Designing a minibinder against a MIP18 family-like protein

The target is a MIP18 family-like domain-containing protein from Candidatus Magasanikbacteria, and the sequence used may be just one domain of it.

Target sequence: MKAMAKEQILDRLKNVMDPEVACDIVTMGLVREVNIRDDGSVHIVYTLTSPMCPLGPQIEQDIRSELLSLGIDRVEIELTFDPPWREPEGLRAMMGLSI

The site is mostly loop. It takes in target residues P19 to A22, including the acidic E20, the T49 to P54 loop around M52, and a partly helical C-terminal stretch with W85, R92, M95 and I99.

The starting binder, 86 residues long: SLYMEDDPAAFAEARALFRQLVRLLRRMQRLRAAGASAAAVERVLREFRRVRDRLREHHPEYFDSHAILIQIIRDLIEDVVAEANQ

This is the structural model for those sequences.
């Protein structure tokens, strides 16, 4: 079912790291949308902590690699800064524990 | 980003300073886990402030764009110092 597949995608996206902070993009609150289309393609909307962050291409490549490992090879990835990134609930706890 | 496109070397330096702030947080958490002395954790806080001030002075646009993360790191480091001094 698509609901189970979305959950599987989000779990795999926890393997995608923001290398500047060494924290996954899901915990960082960078993943805005995960949409599974009727043709089986996946649309990801994400953000970065700053418009100056150069890591968009690297994060997009890592997202594609993780989804390919699930057998998903048609992925559309969109970067947005609207709304701007805000500190997600629980980030400080995770950074204090993980680091 | 205009800063990254205009001066790649300066941008690389700014990133290196920011990564050093992250490494100082990691060191602080290891010191906390080891039960380190107040003097040891205060030395890490002083180094954090030195690196943060250098980043702010030499790379103000990069600093401003990362201010939320820098403040989170500072707050977590200061929590360890406060704990060690209780």

Its N-terminal loop lies against target M52, helix 1 runs past target P54, E20 and I99, and helix 3 reaches from target S50 to R92. All structures and outcomes here are computed, with no measured affinities behind them. Each candidate is built from and compared with the reference, meaning the best design so far, and its substitutions carry forward only if it becomes the new reference. Substitutions are always in the binder, and target residues are marked as such.

1. L69Q replaces a helix 3 leucine that rests against target T49 and W85. Predicted binding is sharply reduced, and no reliable complex emerges. Glutamine is similar in size but polar, so the likely problem is burying an amide where a hydrocarbon fits.

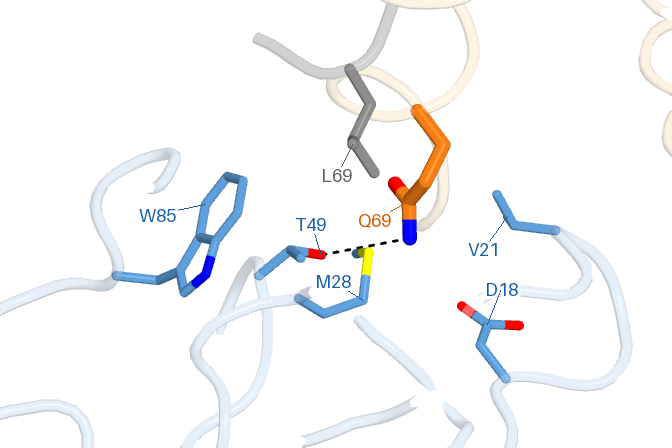
L69Q near target V21, T49 and W85, with the old side chain in gray, the new one in orange and target residues in blue. Throughout, dashed lines are the polar contacts of just the one model drawn; the text follows the consensus of the predictions, so the two can differ.

2. R26K and Q29R alter helix 1, where R26 grazes target V21 and A22 and Q29 lies against target G96 and I99. Predicted binding is essentially unchanged, so the starting design remains the reference. K26 reaches target I99, and R29 hydrogen-bonds to the backbone of target G96, L97 and I99. These added contacts bring no evident net benefit.

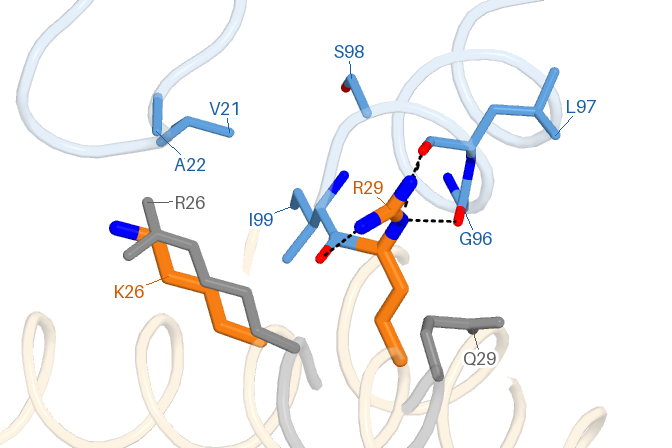
R26K and Q29R with target V21, A22 and G96 to I99.

3. F11Y adds a hydroxyl to a helix 1 ring that contacts target P54, while H66Q replaces a helix 3 histidine only marginally touching target E20 and S50. The modelled interface improves, making this the reference. Y11 keeps the P54 contact, meets target M52 and hydrogen-bonds to its backbone. Q66 hydrogen-bonds to target T49 and sits against target S50. Both plausibly help by pairing with polar groups on this loop, but their contributions cannot be separated.

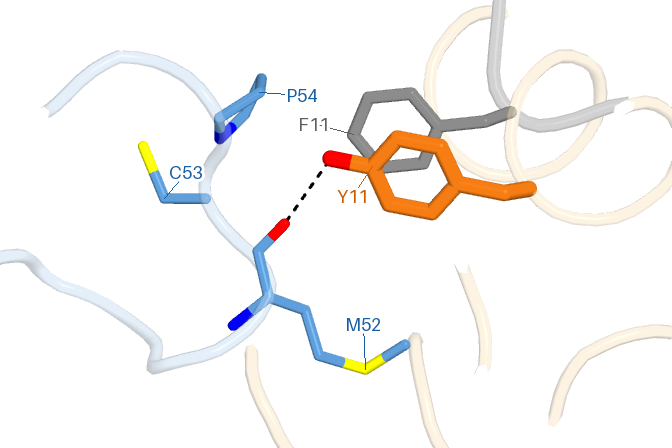
F11Y beside target M52, C53 and P54.

4. Y62F and I68T change helix 3 residues that contact target M52 and W85, respectively. The calculation shows no real preference, and neither is kept. F62 largely leaves M52, while T68 stays on W85. Binder R32 gains target I99, and binder I72 loses target M95. Position 68 seems able to accept a polar side chain.

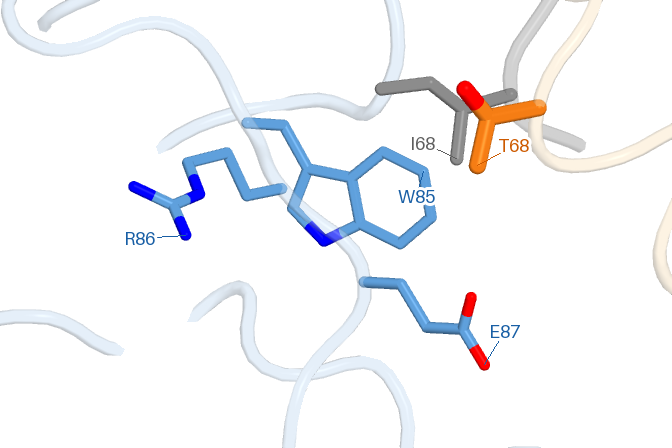
I68T beside target W85, R86 and E87.

5. D6N changes a loop residue with no persistent target contact, and L69F enlarges the leucine on target T49 and W85. The pair is strongly disfavored by the calculation, which cannot place the binder with confidence. A rigid ring may not fit the leucine's space, although D6N is not tested alone.

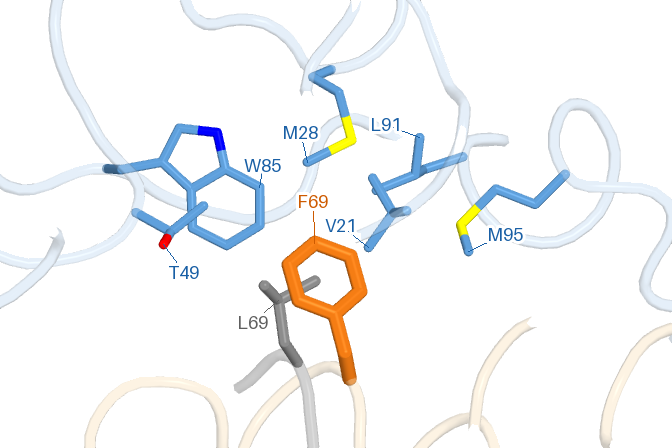
L69F among target V21, M28, T49, W85, L91 and M95.

6. Y11W replaces the tyrosine bonded to the backbone of target M52, and L69E puts an acid in place of the leucine on target T49 and W85. The modelled interface deteriorates severely, leaving no trustworthy arrangement. Burying a charge is probably costly, and losing the tyrosine hydroxyl may add to it. The results at position 69 all fit a need for leucine's shape and nonpolar character.

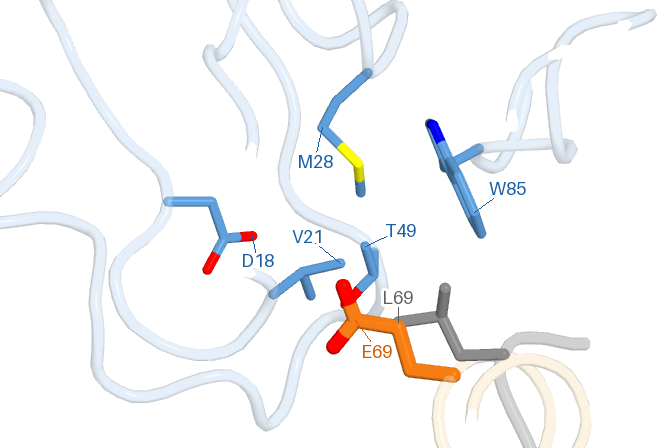
L69E with target D18, V21, M28, T49 and W85.

7. I72L and D75E are conservative changes in helix 3. I72 nestles against target E87, R92 and M95, and D75 forms a salt bridge with that same arginine. Predicted binding is greatly reduced, and the binding mode becomes uncertain. Moving a branch point or lengthening an acid may spoil a close fit around target R92, and either could be responsible.

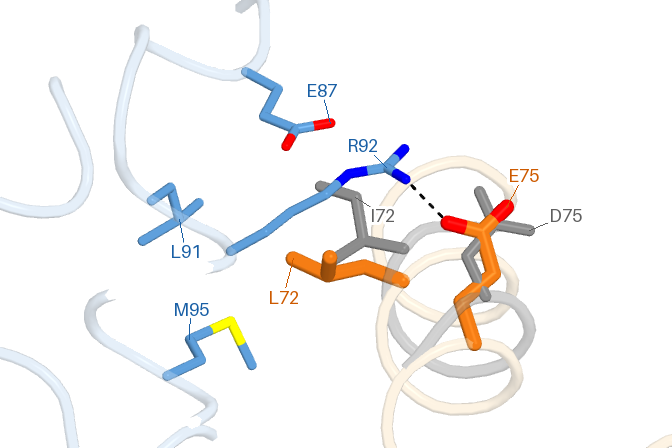
I72L and D75E with target E87, L91, R92 and M95.

8. Q29R is made alone, replacing a glutamine that in this reference hydrogen-bonds to the backbone of target M95 and touches target I99. It is heavily disfavored by the calculation. R29 retains both contacts and adds target S98, while binder Y11 stops packing against target M52. These modest shifts do not explain so large a drop.

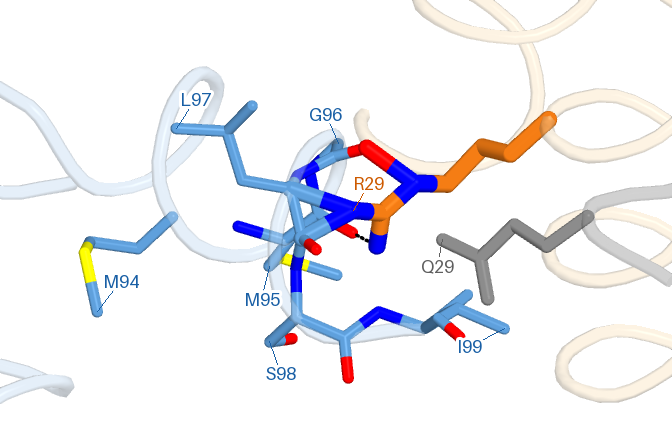
Q29R beside target M94 to I99.

9. Q66H restores histidine in place of the glutamine bonded to target T49, and I68T changes the isoleucine on target W85. Predicted binding is reduced. H66 only skims target E20, while T68 keeps its contact. Binder F18 and Y62 gain contacts with E20, but binder Y11 and R15 lose packing against target M52 and P54, respectively. Since I68T is tolerated in candidate 4, losing the glutamine's hydrogen bond is the likelier cause.

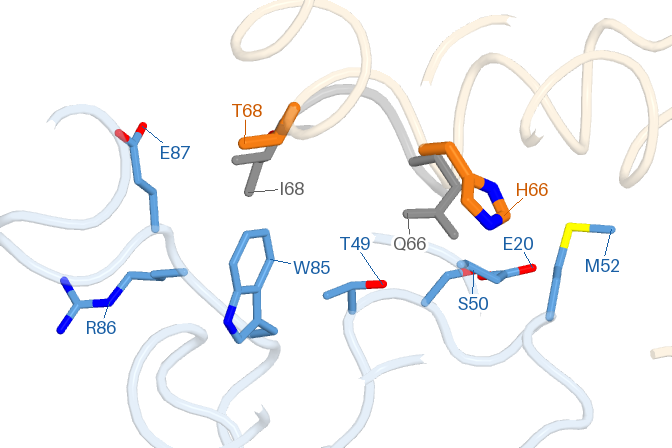
Q66H and I68T with target E20, T49, S50, M52 and W85.

10. V22T changes a helix 1 valine that scarcely reaches target E20 and V21, and Q29R again replaces the glutamine on target M95 and I99. The calculation favors this pair, and it becomes the reference. T22 lies against target E20 and hydrogen-bonds to its backbone, while R29 rests on target S98 and I99. Binder F18 and R32 pick up target E20 and I99, respectively, though binder Y11 loses its packing on target M52. Only V22T distinguishes this from candidate 8, so threonine makes the difference when R29 is present, probably by adding a polar anchor while keeping valine's shape.

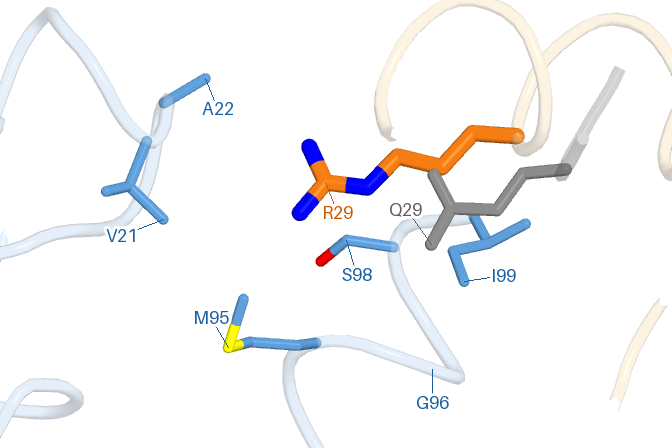
Q29R with target V21, A22, M95, G96, S98 and I99.

11. M4W, R26K, M28F and I68Q come together. Binder M4, in the loop, and M28, in helix 1, just brush target M52 and I99, respectively. R26 bonds to the backbone of target E20, and I68 contacts target W85. Predicted binding is improved, and all four enter the reference. W4 settles against target M52, K26 bonds to the backbone of target P19, and F28 has no lasting contact. Q68 stays against target W85 and adds hydrogen bonds to the backbone there and at target E87. Binder R32 and I72 lose target I99 and M95, respectively. The larger ring at 4 and the amide at 68 are plausible contributors, but neither is isolated.

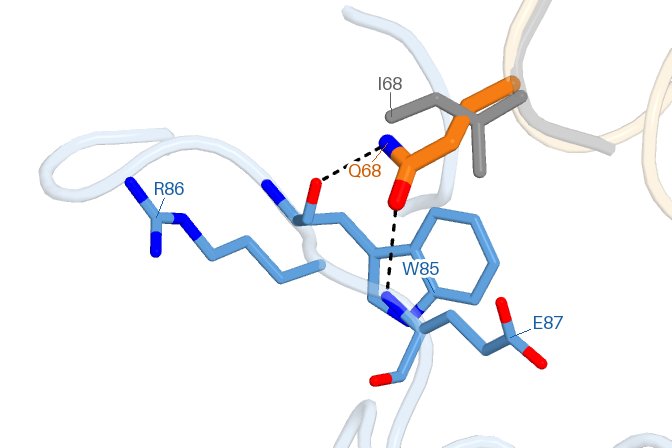
I68Q alongside target W85, R86 and E87.

12. F18Y and A33L in helix 1 accompany E61Y and I72V in helix 3. F18 lies on target E20, A33 and E61 lightly touch target S98 and M52, respectively, and I72 contacts target W85, E87 and R92. The modelled interface deteriorates markedly. L33 now meets target I99 and Y61 meets target M52, but Y18 nearly loses target E20 and V72 no longer reaches target W85. Gains at the edge apparently cannot repay lost central packing, though no single substitution can be blamed.

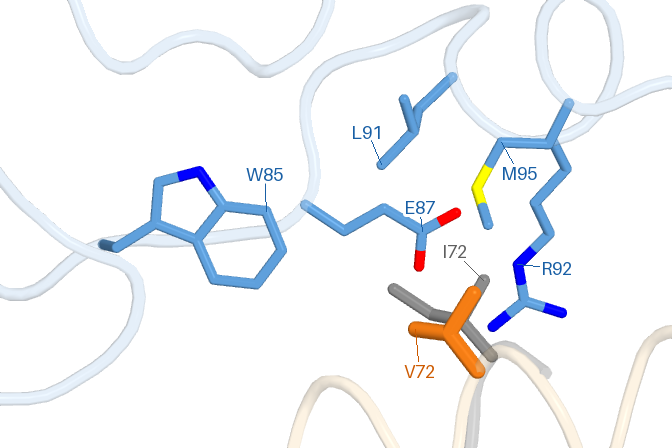
I72V among target W85, E87, L91, R92 and M95.

13. Y3V in the loop and S65T in helix 3 both replace residues touching target M52, and S65 also hydrogen-bonds to target S50. Predicted binding falls steeply. V3 hardly reaches the methionine, while T65 keeps that contact but loses the hydrogen bond. Valine is probably too short, and threonine's extra methyl may turn its hydroxyl away. Either or both could matter.

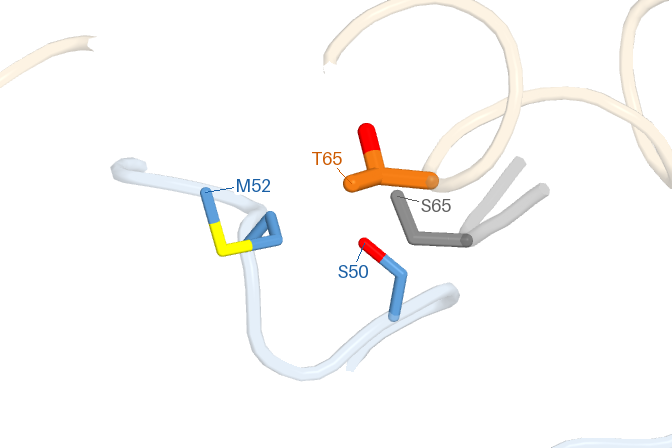
S65T beside target S50 and M52.

14. F18N swaps the ring lying on target E20 for a small amide. This alone is strongly disfavored by the calculation, and no dependable complex results. Although glutamate ends in a charge, its methylene groups offer a nonpolar surface, which phenylalanine probably covers better. The ring may also support the binder's own fold.

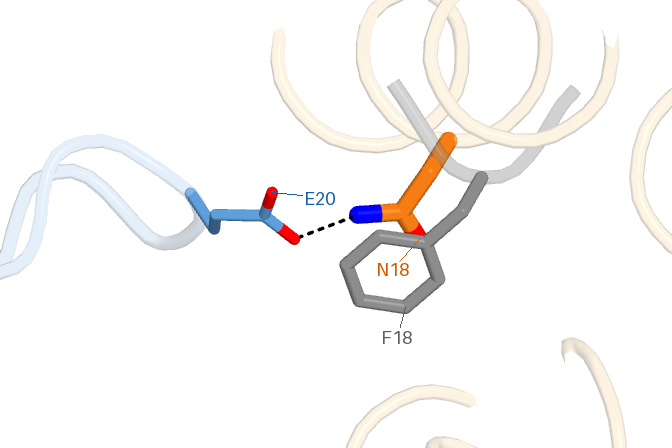
F18N next to target E20.

15. L76K replaces a helix 3 leucine seated against target R92 and M95. Predicted binding is much reduced, with no credible placement of the binder. Lysine would put a positive charge beside an arginine while giving up compact hydrophobic packing, which likely explains the loss.

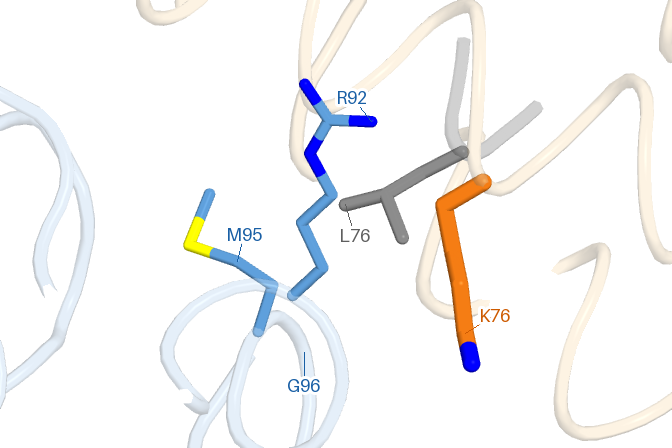
L76K near target R92, M95 and G96.

16. F18I changes the ring on target E20, and Q66R replaces the glutamine contacting target T49 and S50. The modelled interface deteriorates substantially. I18 still touches target E20, and R66 forms salt bridges with target D18 and E20. However, the hydrogen bond to target T49 disappears, as do those from binder Y11 and K26 to the target backbone. The long arginine may reach the acids at the cost of shifting the interface, although F18I could also contribute.

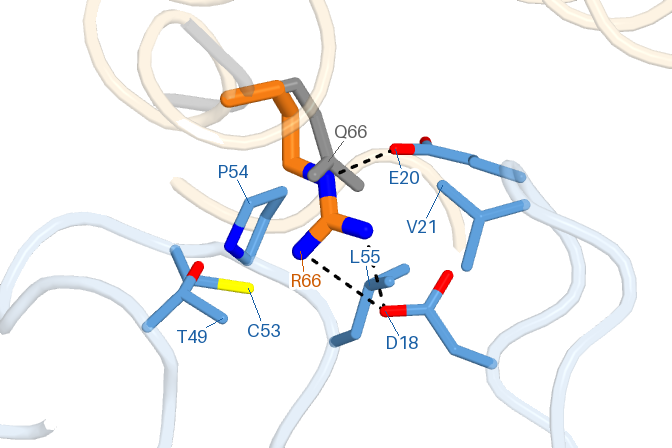
Q66R with target D18, E20, T49 and C53, the old binder overlaid on the new pose.

17. R30F replaces a helix 1 arginine in glancing contact with target I99. Predicted binding is improved, and the substitution is kept. F30 itself makes no consistent target contact. Binder K26 gains a bond to the backbone of target E20 and binder Q66 gains packing against target T49, while binder L69 loses target V21. The effect may be indirect, and the contacts do not establish its cause.

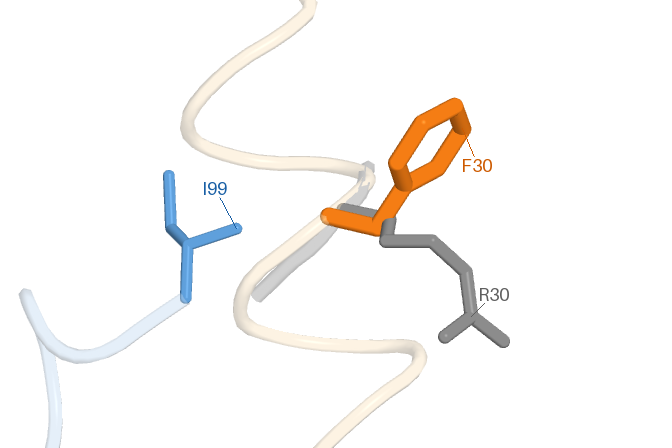
R30F near target I99.

Candidate 17 is the best design overall, with a confidently modelled interface and predicted binding far better than at the start. It carries M4W, F11Y, V22T, R26K, M28F, Q29R, R30F, H66Q and I68Q.

Final sequence: SLYWEDDPAAYAEARALFRQLTRLLKRFRFLRAAGASAAAVERVLREFRRVRDRLREHHPEYFDSQAQLIQIIRDLIEDVVAEANQ

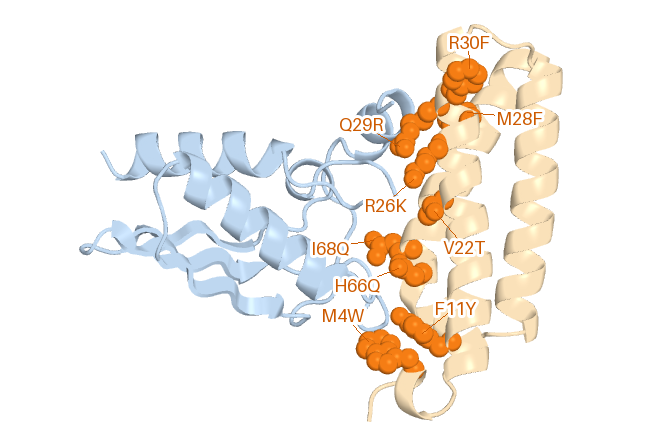
The final complex, with the target in pale blue, the binder in pale orange and side chains that differ from the start as orange spheres.

For this target, the predictions favor closely fitted nonpolar side chains at the center: L69 on target T49, I72 against target W85 and R92, L76 on target R92 and M95, and F18 on target E20. Binder D75 and R15 supply salt bridges to target R92 and E20, respectively, and aromatic residues at binder positions 3, 4 and 62 surround target M52.

Around that center, the favored designs use polar groups that reach the target's loops, often at the backbone. Y11 bonds to target M52, T22 and K26 to the target E20 loop, S65 and Q66 to target S50 and T49, and Q68 to target W85. R29 engages the target's C-terminal end, but appears in a favored design only alongside T22.

The predictions argue against polar or charged replacements at binder positions 18, 69 and 76. With less certainty, because the substitutions come in groups, they also disfavor a ring at 69, arginine at 66, a small residue at 3, and even modest reshaping at 65, 72 or 75. Extra contacts are not expected to help if they displace the packing and hydrogen bonds already in place.